Q: The target is a DUF3343 domain-containing protein from Veillonella: MDTLIMFTSYYFATKAETLFKEKGLVMKLIPTPPQLHHACGLCILLKRVDLGRALGYMRDNGISHSGVYSYGGSAKDCVKLSADELFGESLRG

The starting design is a 92-residue minibinder: SPLSEEEQLLFILAMMGAVHVAEGQPDKAISLLESRLSEIKDERVRRRYEDLISRVKGASDGEKLKVFKDFFNKYFASSFPGQSFESQINNP

Backbone model:
Amino acid sequence: MDTLIMFTSYYFATKAETLFKEKGLVMKLIPTPPQLHHACGLCILLKRVDLGRALGYMRDNGISHSGVYSYGGSAKDCVKLSADELFGESLRG
Amino acid sequence: SPLSEEEQLLFILAMMGAVHVAEGQPDKAISLLESRLSEIKDERVRRRYEDLISRVKGASDGEKLKVFKDFFNKYFASSFPGQSFESQINNP
Repeated sequence: MDTLIMFTSYYFATKAETLFKEKGLVMKLIPTPPQLHHACGLCILLKRVDLGRALGYMRDNGISHSGVYSYGGSAKDCVKLSADELFGESLRG
Repeated sequence: SPLSEEEQLLFILAMMGAVHVAEGQPDKAISLLESRLSEIKDERVRRRYEDLISRVKGASDGEKLKVFKDFFNKYFASSFPGQSFESQINNP
């Protein structure tokens, strides 16, 4: 799993987790990495191939996120996905 | 002192349970907590988790949110100075 969805509150994070579980998405709850500035200490980790579906489910259910990040790789840094990347993923979901 | 990985997981699960109770879904809170108990291996952390589940199930529905708030204050408030229980779980 290589993609993080961040949230502004446990309210939205909990709604997302419930929805993804209901839809059969494979995901993990993880603590927000300390190098990321955050209002909520909970992230959802999933595979990049599932991101379009996840964003589509969230959009259709009024669930906000505060950013989507790539996670891992050789640098181990989190890199925020651009608005164009998120828009493209949303069309696939 | 920083929280261990399992203490962080316990905190996350407790806050999610509190959200479910605040939304009028106490059965979802209990189901969540019970389904995730096996993820906690450390005996000290596991006993805190089991105690939380027992207290939530034993409290009336109207008092369940207070059970979560008391749990936050007892084990986690010192790790998040300047943050309230309410600011963590309420609809923004």

Where do they meet?

A: The target offers a helical stretch including Tyr10, Tyr11, Phe12, Thr14, Lys15 and Glu17, hydrophobic strand residues Leu29, Ile30, Pro31 and Leu42, and loop residues Ser9, Ala39 and Gly41. The binder lays its first helix across this surface, and its C-terminal end meets the aromatic residues. All structures and binding outcomes here are computed from models, not measured.

Q: Binder Val19, in the first helix, rests against target Tyr10, Tyr11 and Thr14. What does p.Val19Leu do to affinity?

A: It lowers predicted affinity sharply, so the starting design remains the baseline. The variant cannot be placed on the target with confidence, leaving no contacts to interpret. Possibly leucine, which branches farther from the backbone than valine, fits this space poorly.

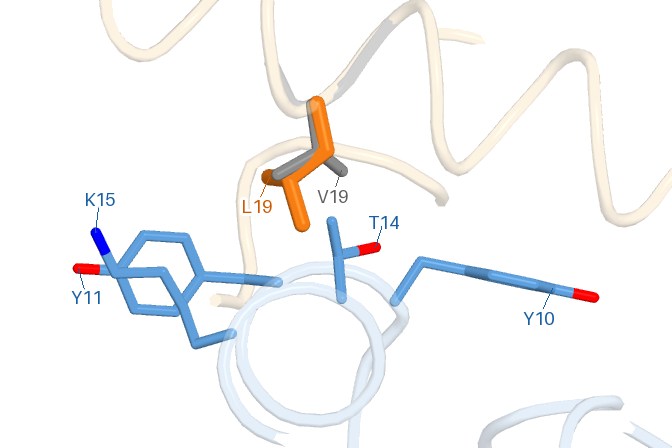
The p.Val19Leu variant laid onto the starting pose, with the old side chain gray, the new one orange, and target Tyr10, Tyr11, Thr14 and Lys15 blue. In every panel, a dashed line is a polar contact in that particular model; the text follows the consensus of the predictions, so the two can differ.

Q: Next door, binder His20 touches target Thr14. How does p.His20Ser look for binding?

A: Poor; modelled binding deteriorates, and histidine stays. Ser20 has no steady contact with the target. Contacts shift elsewhere too, with target Leu42 losing binder Ile12 and Met16 and gaining Phe11. Serine is probably too short to cover the threonine as the ring does.

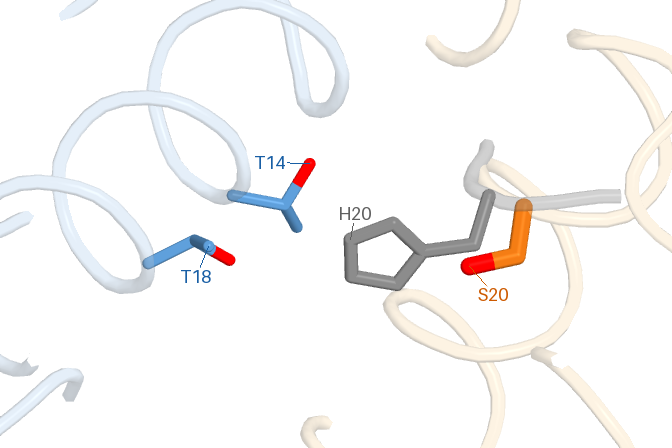
The p.His20Ser substitution beside target Thr14 and Thr18.

Q: Binder Phe11, also in the first helix, leans on target Tyr10. Is the p.Phe11His variant a poorer binder than the baseline?

A: No, it is predicted to bind better and becomes the baseline. His11 keeps the ring contact and adds a hydrogen bond to target Tyr10, while binder Gln88 gains hydrogen bonds to the backbone of target Thr8 and Tyr10. Histidine likely suits tyrosine because it offers both a flat face and a polar edge.

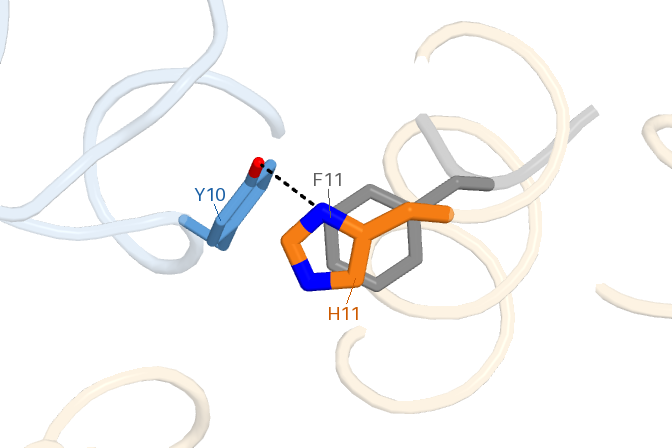
The p.Phe11His substitution beside target Tyr10.

Q: Binder Leu32, in the second helix, makes no consistent target contact. Does p.Leu32Phe improve binding?

A: Yes, it is a predicted improvement and is carried forward. Phe32 only grazes target Glu17, but binder Arg36 now forms a salt bridge with that glutamate and lies against target Leu29, and binder Met16 reaches target Thr14. The larger ring may work indirectly, by positioning its neighbours.

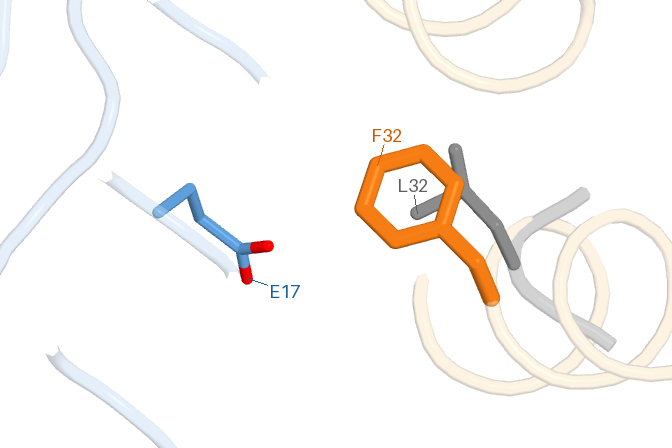
The p.Leu32Phe substitution near target Glu17.

Q: Binder Asn91, in the terminal loop, contacts target Tyr11. Does p.Asn91Met strengthen or weaken the complex?

A: Neither, by prediction, so the baseline keeps asparagine. Met91 touches the same tyrosine, and a backbone hydrogen bond to it passes from binder Gln88 to Ile89. Extra hydrophobicity seems to bring no net benefit here.

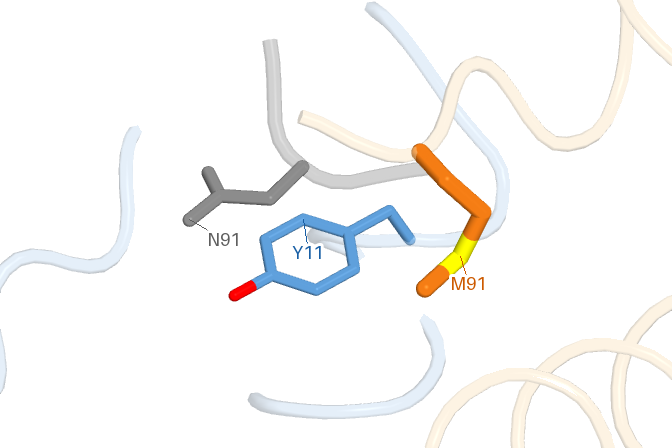
The p.Asn91Met substitution beside target Tyr11.

Q: At that same contact with target Tyr11, what does p.Asn91Thr do to affinity?

A: It lowers computed affinity and is set aside. Thr91 still meets the tyrosine. Binder Gln88 loses hydrogen bonds to the backbone of target Tyr10, Tyr11 and Ala39, but it also loses them in the neutral methionine variant, so they do not explain the drop. Threonine's branch next to the backbone might constrain the loop unfavorably.

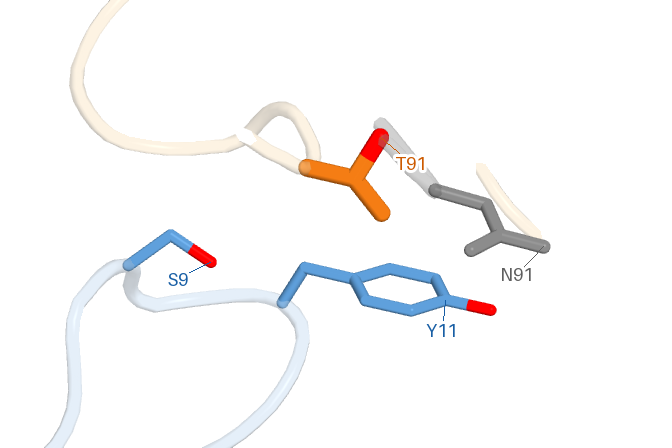
The p.Asn91Thr substitution with target Ser9 and Tyr11.

Q: Binder Ser87, in the fifth helix, just brushes target Ser9. How does p.Ser87Glu look?

A: Unremarkable, with predicted binding about the same and the baseline unchanged. Glu87 finds no lasting partner on the target, and the same Gln88 hydrogen bonds disappear. This peripheral side chain probably contributes little.

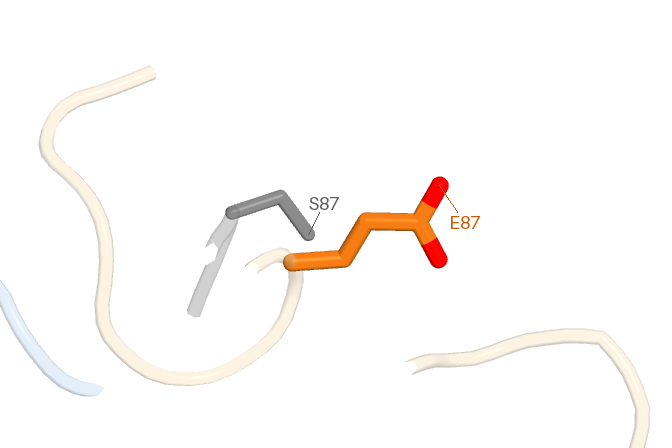
The p.Ser87Glu substitution, with no target residue close enough to be drawn.

Q: Binder Glu5, early in the first helix, has no stable target contact. Is the p.Glu5Tyr variant a poorer binder than the baseline?

A: No, it is a better binder in the models, and the substitution is kept. Tyr5 settles against target Pro31, and binder Phe32 now reaches target Leu29. Aromatic rings pair well with proline, so an extended hydrophobic contact is the likely benefit. Those Gln88 hydrogen bonds are lost here too, which suggests they are dispensable.

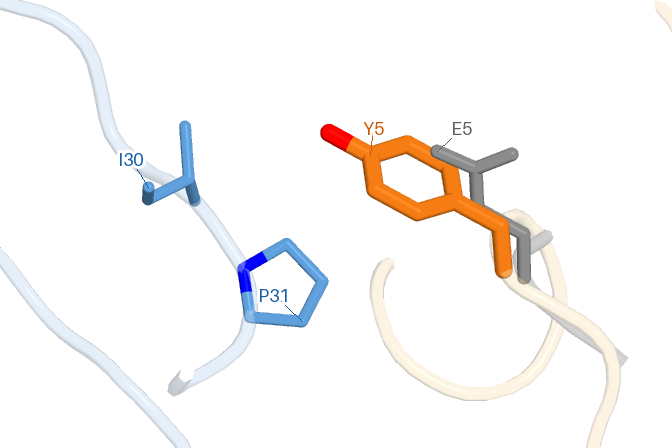
The p.Glu5Tyr substitution with target Ile30 and Pro31.

Q: In the same helix, binder Ile12 nestles among target Tyr10, Pro31, Gly41 and Leu42. Is p.Ile12Trp an improvement?

A: No, it is a large predicted regression, and isoleucine stays. Trp12 spreads onto target Leu29 and Ile30 and leaves Gly41. Meanwhile binder Gln8 loses target Pro31, and binder Phe32 and Arg36 both lose target Leu29. The bulky indole apparently makes its own contacts by crowding out its neighbours.

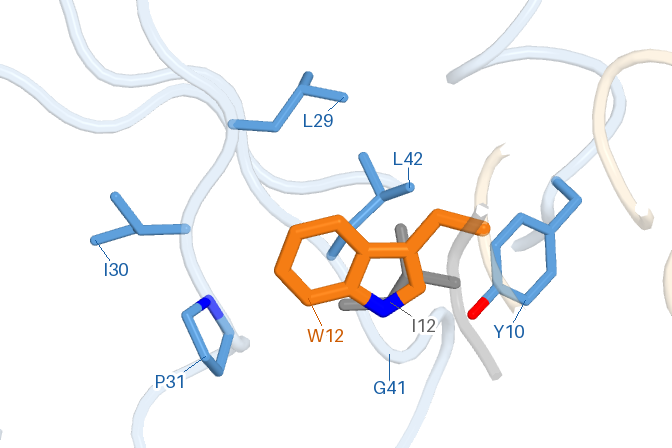
The p.Ile12Trp substitution among target Tyr10, Leu29, Ile30, Pro31, Gly41 and Leu42.

Q: Binder Val19 still touches target Tyr10, Tyr11 and Thr14. Does p.Val19Ile strengthen or weaken the complex?

A: It is predicted to do neither, so valine remains. Ile19 holds the same partners. Isoleucine shares valine's branching at the beta carbon, which probably preserves the fit, while its extra carbon adds nothing evident.

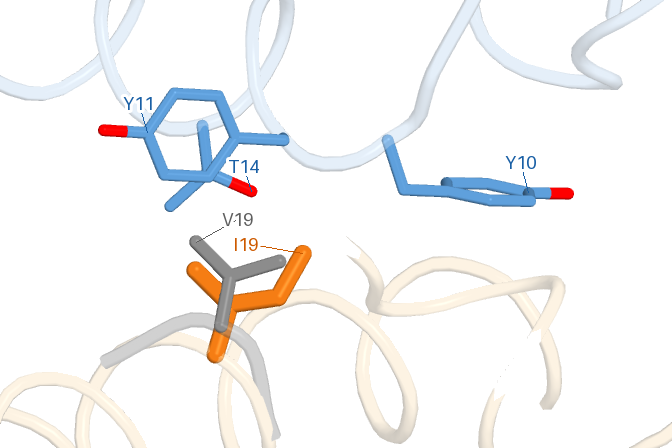
The p.Val19Ile substitution with target Tyr10, Tyr11 and Thr14.

Q: Binder Glu23, in the first helix, forms a salt bridge with target Lys15 in the starting design but lies against target Tyr11 in the baseline. What does p.Glu23Arg do to affinity?

A: Nothing meaningful; expected affinity holds steady, and the baseline stands. Arg23 touches target Tyr11 and Lys15, bringing positive charges close together. New hydrogen bonds from binder Gln83 and Gln88 to the target backbone may offset the repulsion, or charge may simply matter little here.

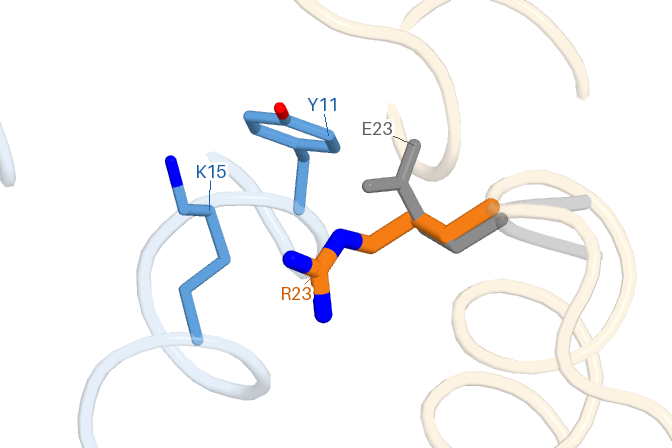
The p.Glu23Arg substitution with target Tyr11 and Lys15.

Q: How does p.Val19Leu look on the current baseline, where the valine meets target Tyr10, Tyr11 and Thr14?

A: Poor; predicted binding deteriorates, and valine is retained. Leu19 keeps both tyrosines but loses target Thr14, and binder Ile12 and Pro92 lose target Tyr10 and Phe12, respectively. Since isoleucine is the same size and is tolerated, shape is the likelier problem.

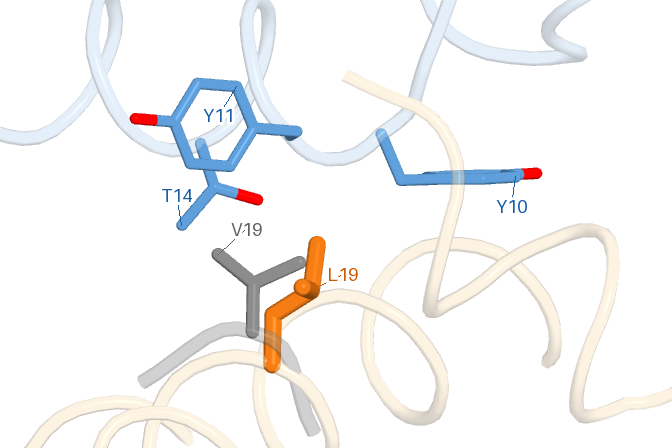
The p.Val19Leu substitution with target Tyr10, Tyr11 and Thr14.

Q: Binder Arg36, in the second helix, pairs with target Glu17 and touches target Leu29. Is the p.Arg36Lys variant a poorer binder?

A: No, it is computed to be equivalent, and arginine stays. Lys36 keeps the salt bridge but not the leucine contact, while binder Phe32 gains contact with target Glu17. The positive charge seems more important than which residue supplies it.

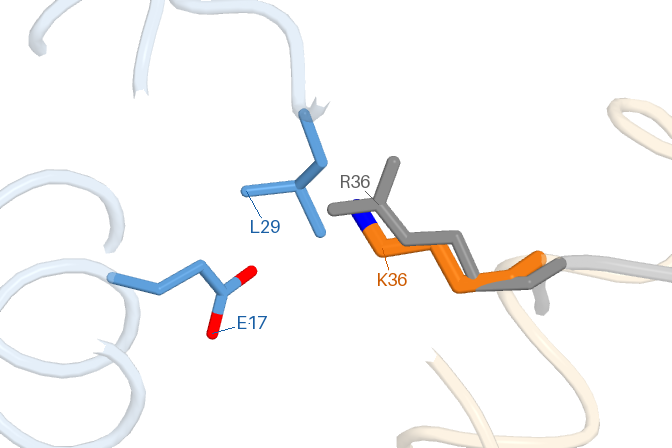
The p.Arg36Lys substitution with target Glu17 and Leu29.

Q: Binder Phe32 sits against target Leu29. Does p.Phe32Met represent an improvement?

A: No, predicted binding regresses, so it is not adopted. Met32 makes no steady target contact, and binder Met16 and Glu23 lose target Thr14 and Tyr11, respectively. A flexible chain probably cannot brace this region as the rigid ring does.

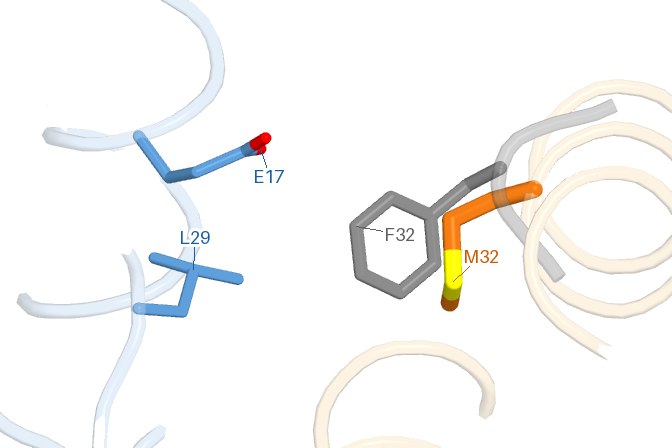
The p.Phe32Met substitution with target Glu17 and Leu29.

Q: Binder Gln8, in the first helix, touches target Pro31. Does p.Gln8Met strengthen or weaken the complex?

A: Neither in the models, leaving the baseline as it is. Met8 retains the proline contact, and binder Ile12 picks up target Ile30. Glutamine's carbon chain may already provide the nonpolar surface needed.

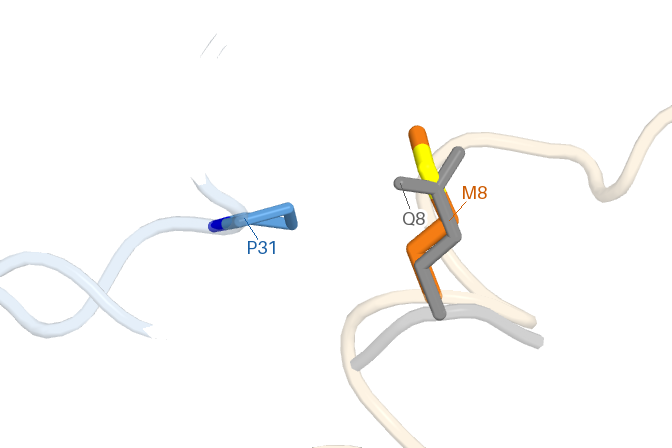
The p.Gln8Met substitution beside target Pro31.

Q: Returning to binder Phe32 and its contact with target Leu29, what does p.Phe32Tyr do to affinity?

A: It lowers modelled affinity, so phenylalanine stays. Tyr32 contacts target Glu17 instead and hydrogen bonds to it. Binder Arg36 also leaves target Leu29 and comes near the like-charged target Lys21. The hydroxyl plausibly draws the ring toward a polar partner at the expense of useful packing.

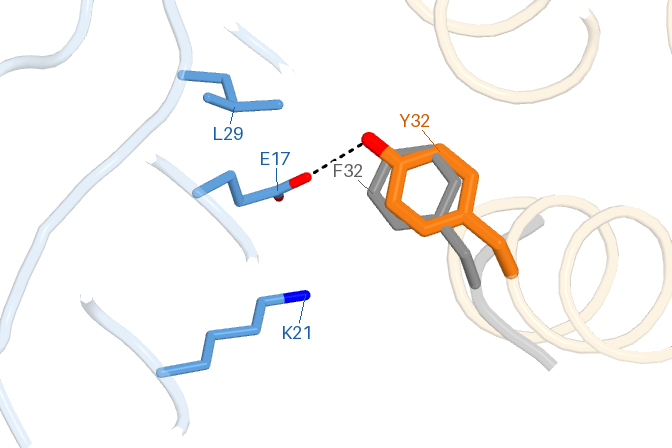
The p.Phe32Tyr substitution with target Glu17, Lys21 and Leu29.

Q: Where binder Gln8 meets target Pro31, how does p.Gln8Lys look?

A: Unremarkable, with predicted binding essentially unchanged, and glutamine remains. Lys8 also lies against the proline, and binder Phe32 gains contact with target Glu17. As with methionine, a long side chain seems sufficient, with its tip mattering little.

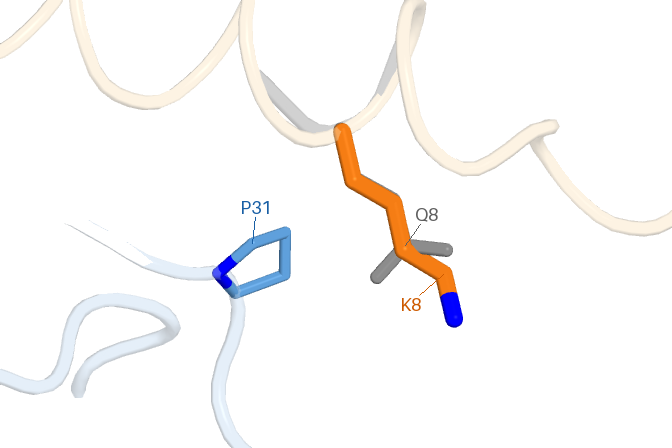
The p.Gln8Lys substitution beside target Pro31.

Q: Which design is best overall?

A: The one combining p.Glu5Tyr, p.Phe11His and p.Leu32Phe. It is predicted to bind far better than the start, and its interface is modelled with confidence.

Its sequence is: SPLSYEEQLLHILAMMGAVHVAEGQPDKAISFLESRLSEIKDERVRRRYEDLISRVKGASDGEKLKVFKDFFNKYFASSFPGQSFESQINNP

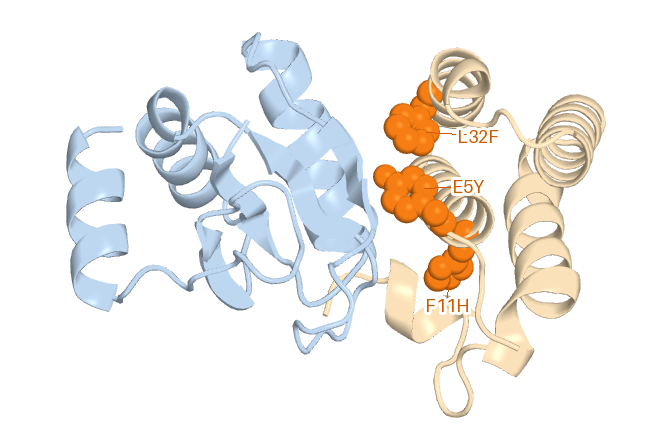
The whole final complex, with the target pale blue, the binder pale orange, and the side chains from p.Glu5Tyr, p.Phe11His and p.Leu32Phe as orange spheres.

Q: What does this target want from a binder?

A: The predictions favor a closely fitted first helix. Binder Tyr5 covers target Pro31, and binder His11 gives target Tyr10 a ring that can hydrogen bond. Binder Ile12 supplies a medium-sized hydrophobic side chain, position 19 prefers beta-branched valine or isoleucine, and His20 has the reach to meet target Thr14. Binder Met15, Met16, Gln88 and Pro92 also line the interface, though no variant tests them.

On the binder's second helix, the predictions favor phenylalanine at 32, against target Leu29, and accept either arginine or lysine at 36, opposite target Glu17. Binder positions 8, 23 and 87 tolerate the substitutions tried, as does 91 with methionine.

They argue against tryptophan's bulk at binder position 12, leucine at 19, a short serine at 20, threonine at 91, and an aliphatic chain or added hydroxyl at 32. A new contact is favored when it leaves the surrounding hydrophobic packing intact.